Researcher: The target is a Holliday junction resolvase from the TACK group of archaea: MNRQYARGRAYEYKALIKLREEGWLAQRSAASHSPIDIFAGKGAQTVLIQIKSGKARVKEADRQVLREWAQAFNAKAEIWHFQKRKAISVELVFP

The starting binder is a nanobody, numbered sequentially rather than by an antibody scheme: DVQLVESGGGLVQPGGSLRLSCAASESVFSVYHMAWYRQGPGEQRELVAVIFSGGSTDYADSVKGRFTISRDNAKNMVYLLMSNLRPEDTAVYYCNRLSPGPWGQGTQVTVSS

A model of the two together, with the target as the first chain:
């Protein structure tokens, strides 16, 4: 298995655990090339999450795609940033 | 926007403890993930502790086991209990939402013998 895929998968699982601890029903997207890594719901709320690892920057075009998906789902869009030895950082993209 | 007022900083000896407080003005405070950040001399601001809206926490490795973040949703307060302080913990400490809005003035923590 490619190490980059395995590392990204591990961060997705960490995010799922955190969301479930917070009371969300959450699941990974199964589709390759999807802009959404995790879909989560809690009551009447929906959040769409993209996972980023390391110091990789998110392009504005990618943020625009996340906004379009969030609008279509009547949801929030967030980017969760994972870096070694650092606390989880969350960027609100939409609303 | 949420307005934030940090307090509780001071001068402390290595090994000492401080409890920082953050008063937030937002009427729906309980829905936000909250965090403490710090900025040391000549450094960029860094995230040190997170408390999610449901109460779960996460920490930077540099403070794990020494710092404890907590919240009181009824009072719109966030706290940072800092123990076993080291000179490298010297910084201005800021609270904010995890996806931060405007910054407050922060509270200075100085760890020196």
């Amino acid at each position: 298995m490619n190490r980059q895929y395995a590392r990204g998968r591990a961060y997705e699982y960490k995010a799922l655990i955190k969301l479930r601890e917070e009371g969300w029903l959450a699941q990974r997207s199964a589709a390759s090339h999807s802009p959404i890594d995790i879909f989560a719901g809690k009551g009447a709320q929906t959040v769409l999450i993209q996972i980023k690892s390391g110091k990789a920057r998110v392009k504005e075009a990618d943020r625009q795609v996340l906004r379009e998906w969030a609008q279509a789902f009547n949801a929030k869009a967030e980017i969760w940033h994972f870096q070694k030895r650092k606390a989880i950082s969350v960027e609100l993209v939409f609303p | 926007d949420v307005q934030l007022v940090e307090s509780g900083g001071g001068l402390v000896q290595p090994g000492g403890s401080l409890r920082l407080s953050c008063a937030a003005s937002e009427s729906v405070f309980s829905v936000y993930h909250m965090a403490w950040y710090r900025q040391g001399p000549g450094e960029q601001r860094e995230l040190v502790a997170v408390i999610f809206s449901g109460g779960s926490t996460d920490y930077a490795d540099s403070v794990k086991g020494r710092f404890t973040i907590s919240r009181d949703n009824a009072k719109n307060m966030v706290y940072l209990l800092m123990s076993n302080l080291r000179p490298e913990d010297t910084a201005v400490y800021y609270c904010n939402r995890l996806s931060p809005g405007p910054w407050g003035q922060g509270t200075q923590v100085t760890v020196s013998s």

Where does it sit?

Modeller: Its CDR2 loop meets a target helix at K18 and E22. CDR3, the end of CDR2 and some framework residues lie along the target's loop and strand from R85 to L92. All structures and outcomes here are computed predictions, plausible but unverified by measurement.

Researcher: The first candidate is Y59->K in CDR2, where the tyrosine only grazes target K86 and A87. Stronger binder, weaker binder, or no change?

Modeller: Stronger, by prediction, so it becomes the working design, the basis for further substitutions. Lysine grazes the same residues, leaving the gain unexplained by contacts.

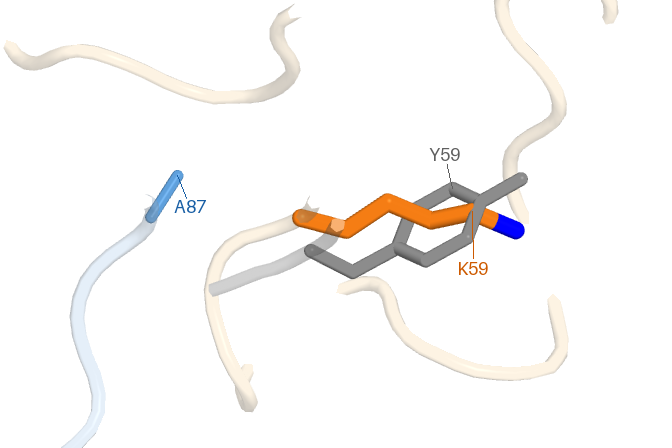
Y59->K beside target A87, with the old side chain gray, the new one orange and target residues blue. Here and below, any dashes link polar atoms that lie close in one sampled model; the text follows the consensus of the predictions, so the two can differ.

Researcher: Binder G54 hydrogen-bonds through its backbone to target E22. Does G54->N weaken or strengthen the grip?

Modeller: It greatly weakens the predicted grip and is dropped. The binder has no reliable placement. This turn may need glycine's small size or backbone freedom.

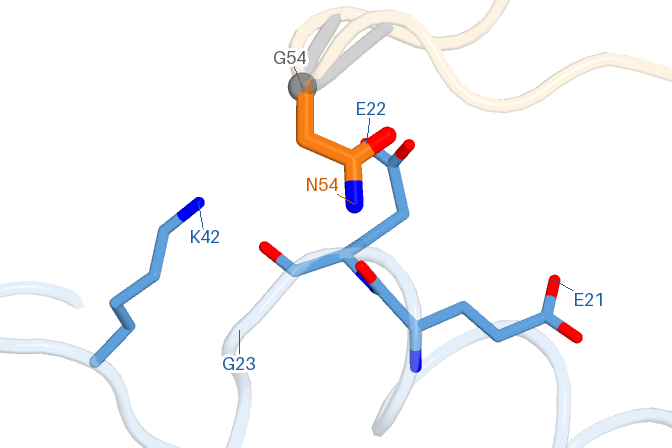
G54->N overlaid on the earlier pose, with target E21, E22, G23 and K42.

Researcher: F52->S with G54->K replaces that glycine and a ring resting against target K18, E22, W80 and I88. Is the effect on affinity positive, negative, or null?

Modeller: Strongly negative in the model, and no dependable complex emerges. Losing the ring or disturbing the turn could each be responsible. Neither substitution is kept.

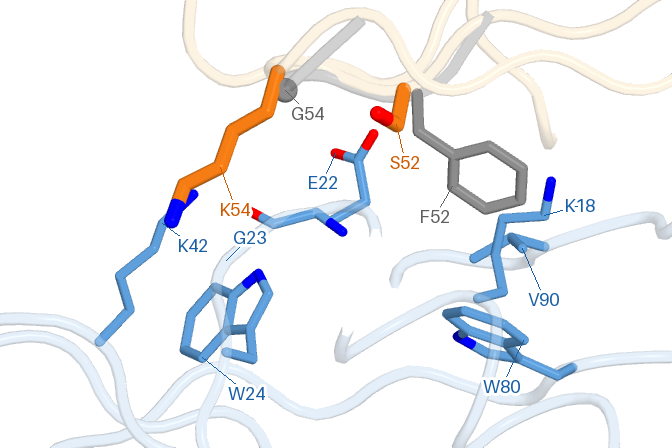
F52->S and G54->K overlaid on the earlier pose, with target residues including K18, E22 and W80.

Researcher: V50, in CDR2, just brushes target I88. Is V50->G expected to increase affinity?

Modeller: Yes, an increase is expected, and it joins the working design. Glycine makes no lasting target contact, and binder F52 loses its packing against I88. Removing the valine may let the loop settle differently, though the contacts give no clear reason.

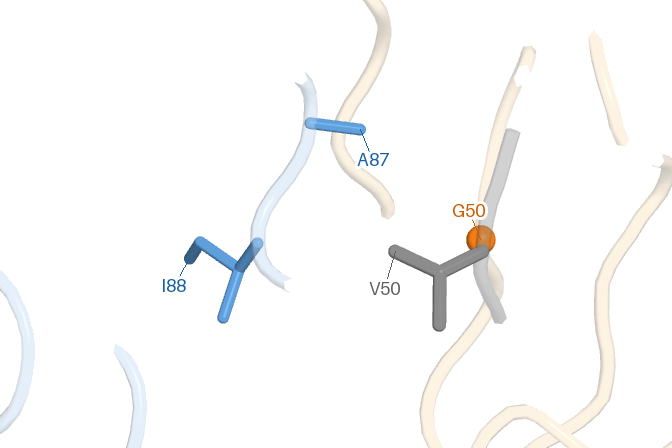
V50->G with target A87 and I88.

Researcher: Binder F52 now lies against target K18, E22, W80 and V90. Where does F52->S alone belong: stronger, weaker, or unchanged?

Modeller: Predicted binding is much weaker, so F52 stays. The model cannot place this candidate with confidence. Serine is probably too small and polar to replace a ring bridging the target's helix and strands.

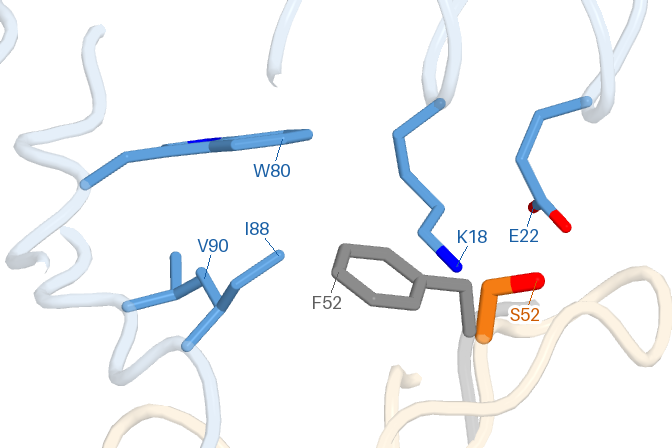
F52->S overlaid on the earlier pose, with target K18, E22, W80, I88 and V90.

Researcher: Binder S56 hydrogen-bonds to target E22, while binder D58 touches A87 and I88 and bonds to the I88 backbone. Do S56->Y and D58->F together loosen or tighten the grip?

Modeller: They loosen the modelled grip severely and are discarded. No trustworthy pose remains. Aromatic rings plausibly cost hydrogen bonds and add crowding, but their separate effects are unknown.

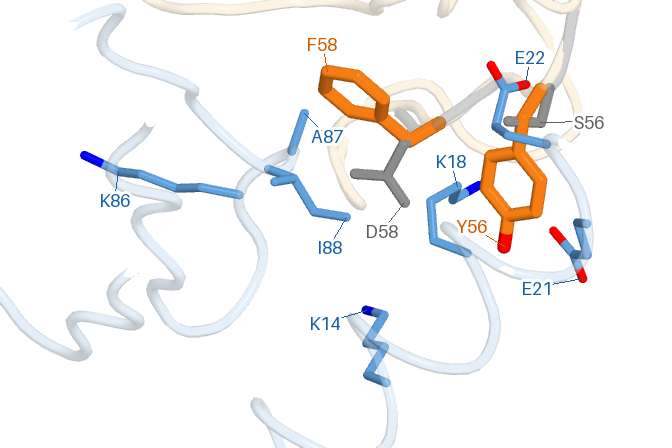
S56->Y and D58->F overlaid on the earlier pose, with target residues including K18, E22, A87 and I88.

Researcher: In CDR3, L98 rests against target V90. Is L98->I positive, negative, or neutral for affinity?

Modeller: Sharply negative, as computed, so leucine stays. Isoleucine still reaches V90 and adds target S89, so the contacts don't explain the loss. Branching nearer the backbone may fit poorly here.

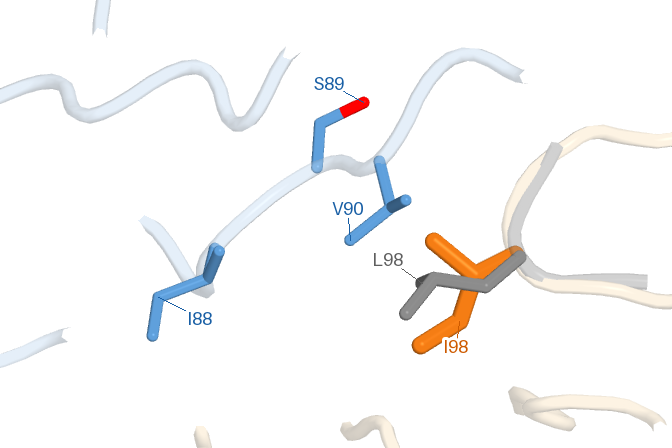
L98->I with target I88, S89 and V90.

Researcher: Binder S99 touches target E91 and L92 and hydrogen-bonds to the L92 backbone. Should S99->D raise affinity?

Modeller: No, little change is expected, and serine remains. Aspartate keeps that bond and the E91 contact. Elsewhere, binder H33 gains a hydrogen bond to target E78 and binder D58 a salt bridge to K18, while binder F52 loses packing against K18 and E22. These shifts may cancel.

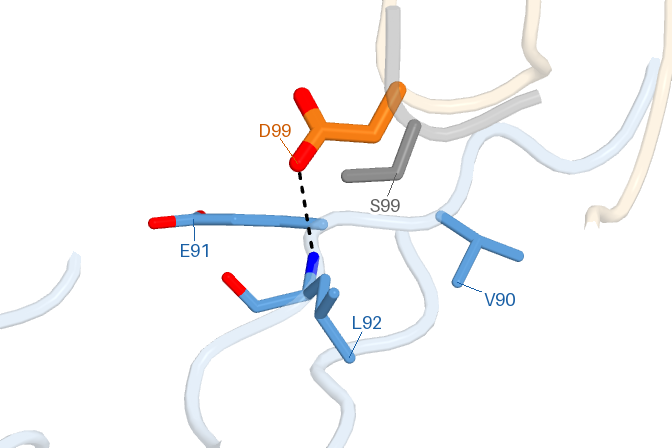
S99->D with target V90, E91 and L92.

Researcher: Binder S53 now only skims target E22, while S56 bonds to it through backbone and side chain. How would you class S53->T with S56->T: stronger, weaker, or unchanged?

Modeller: Stronger in the prediction, and both enter the working design. T53 makes a backbone hydrogen bond to E22. T56 keeps its E22 bonds, adds one to target K18, and nestles against E21 and E22. Threonine retains the hydroxyl and adds a methyl, which probably improves the fit, though neither substitution can be credited alone.

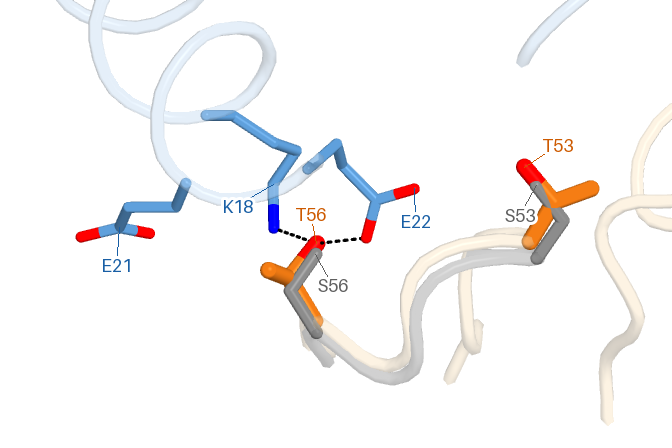
S53->T and S56->T with target K18, E21 and E22.

Researcher: Does S99->E, replacing the serine bonded to target L92, strengthen or weaken the hold?

Modeller: It weakens the predicted hold and is set aside. Glutamate touches target V90 and L92 but loses the hydrogen bond. Its charge also comes near target E78, which likely repels it.

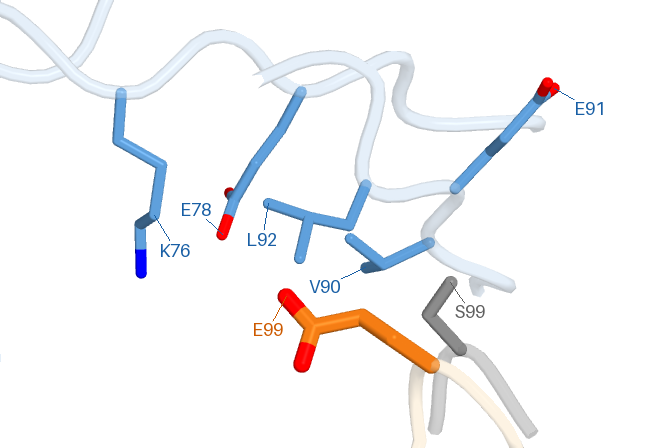
S99->E with target K76, E78, V90, E91 and L92.

Researcher: S99->A simply removes that serine's hydroxyl. Is the effect positive, negative, or null?

Modeller: Negative for computed affinity, so serine is retained. Alanine lies against target V90 and L92 without the backbone bond. With no added charge or bulk, this suggests the bond itself matters.

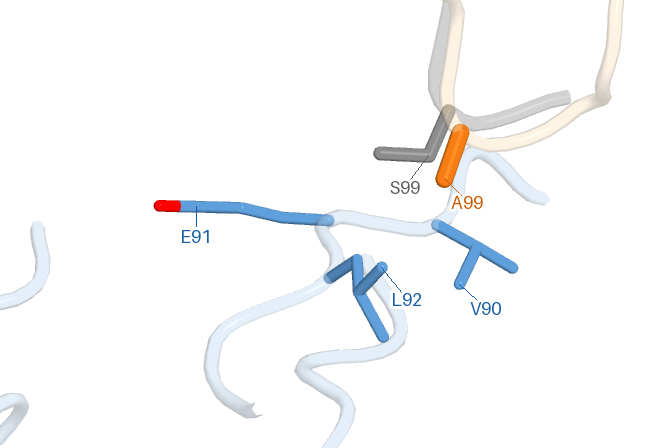
S99->A with target V90, E91 and L92.

Researcher: H33, in CDR1, hydrogen-bonds to target E78, and binder T56 to K18 and E22. Is H33->M with T56->D expected to improve affinity?

Modeller: No, a large decrease is expected, and the pair is dropped. Its placement is uncertain. Methionine cannot replace histidine's hydrogen bond, and aspartate would bring negative charge beside target E21 and E22. Either could hurt.

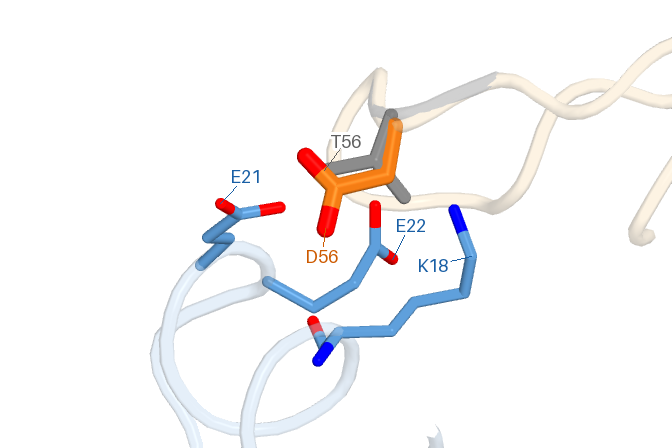
T56->D overlaid on the earlier pose, with target K18, E21 and E22.

Researcher: Binder T53 has its backbone bond to target E22, and binder K59 grazes K86 and A87. Is T53->N with K59->W stronger, weaker, or the same?

Modeller: Far weaker, the model predicts, so neither is kept. N53 loses the bond and hardly reaches E22, while W59 remains peripheral. The lost bond is a plausible cause, but tryptophan's bulk may contribute.

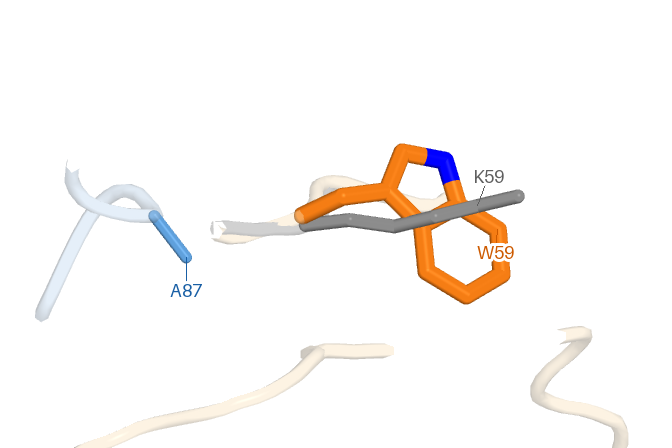
K59->W with target A87.

Researcher: Does K59->S, at that same lightly touching position, weaken or strengthen the grip?

Modeller: Neither: the predicted grip is essentially unchanged, and lysine stays. Serine brushes only target A87. The earlier gain may therefore owe more to removing tyrosine than to adding a charge.

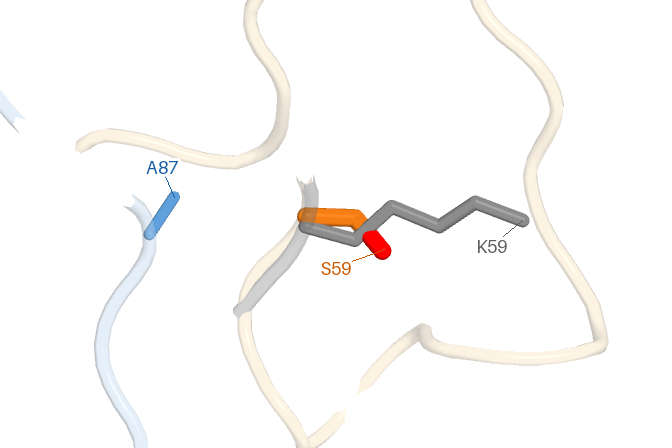
K59->S with target A87.

Researcher: T56->S and S99->L change the binder residues bonded to the target helix and to L92, respectively. Is their joint effect positive, negative, or null?

Modeller: Heavily negative for modelled affinity, so both are rejected. There is no convincing pose. Leucine's side chain cannot hydrogen-bond and serine lacks threonine's methyl, so both patches may suffer.

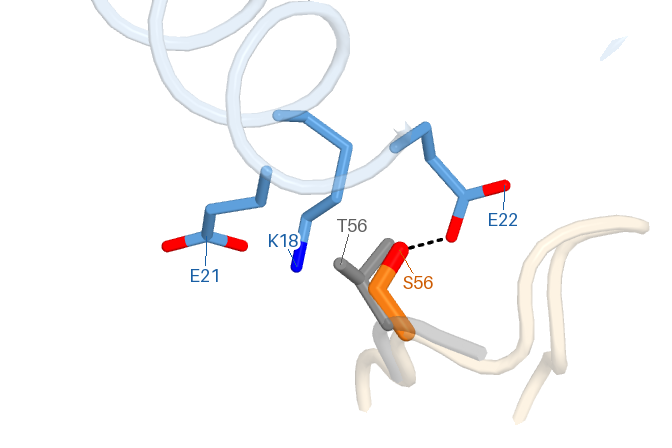
T56->S with target K18, E21 and E22.

Researcher: Would S99->V, replacing the serine against target E91 and L92, be expected to increase affinity?

Modeller: No, a decrease is expected, and the working design stands. Valine touches only target V90, and binder F52 loses its own V90 contact. The missing bond to L92 is again a likely factor.

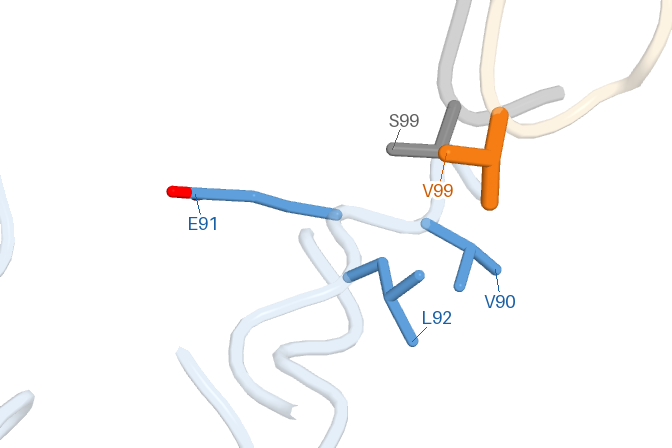
S99->V with target V90, E91 and L92.

Researcher: Binder T56 bonds to target K18 and E22 and sits against E21 and E22. Which bin takes T56->A: stronger, weaker, or no change?

Modeller: Much weaker, by prediction, so threonine stays. Alanine keeps the backbone bond and packing with E22 but loses both side-chain bonds and the E21 contact. Binder F52 also loses its packing against K18. The hydroxyl probably helps seat the loop on the helix.

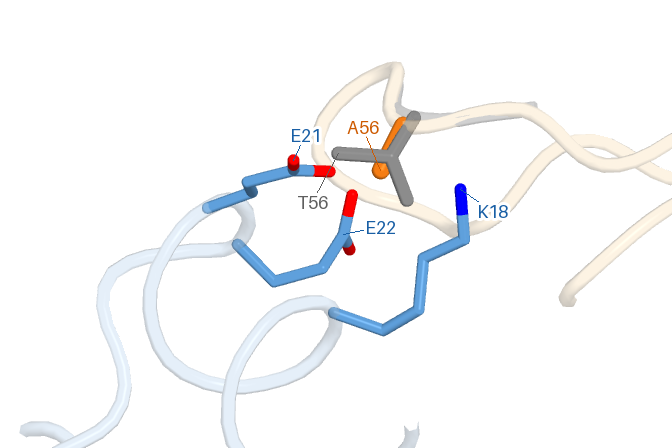
T56->A with target K18, E21 and E22.

Researcher: Which design is best overall?

Modeller: The one carrying V50->G, S53->T, S56->T and Y59->K, with a confidently modelled interface and far better predicted binding than the start: DVQLVESGGGLVQPGGSLRLSCAASESVFSVYHMAWYRQGPGEQRELVAGIFTGGTTDKADSVKGRFTISRDNAKNMVYLLMSNLRPEDTAVYYCNRLSPGPWGQGTQVTVSS

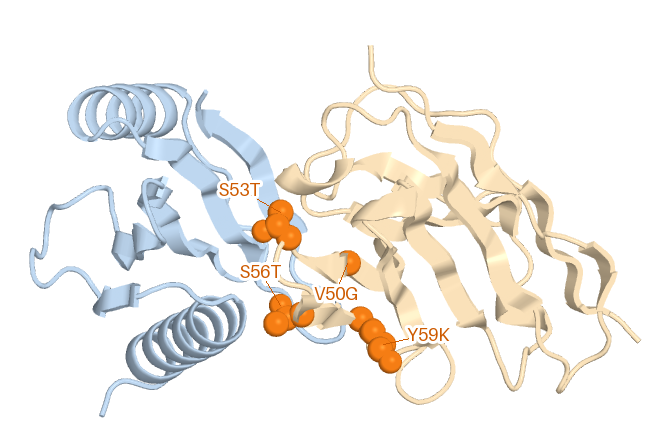
The whole final complex, with the target pale blue, the binder pale orange and side chains that differ from the start as orange spheres.

Researcher: What does this target want from a binder?

Modeller: At the target helix, the predictions favor a CDR2 whose backbone hydrogen-bonds to E22 and K18, with an aromatic ring at 52, glycine at 54, and threonines at 53 and 56, the latter supplying a bonding hydroxyl.

Along the target strand, they favor leucine at binder 98 and a short polar side chain at 99, serine or aspartate, that bonds to the L92 backbone. Binder H33, L47, D58 and D61 also carry contacts, though their individual importance is untested. At the margins, glycine suits binder 50, and lysine or serine suits 59.

The predictions argue against shrinking F52 to serine, enlarging G54, stripping the hydroxyl from 56, putting isoleucine at 98, or giving 99 a nonpolar side chain or a longer acid that approaches target E78.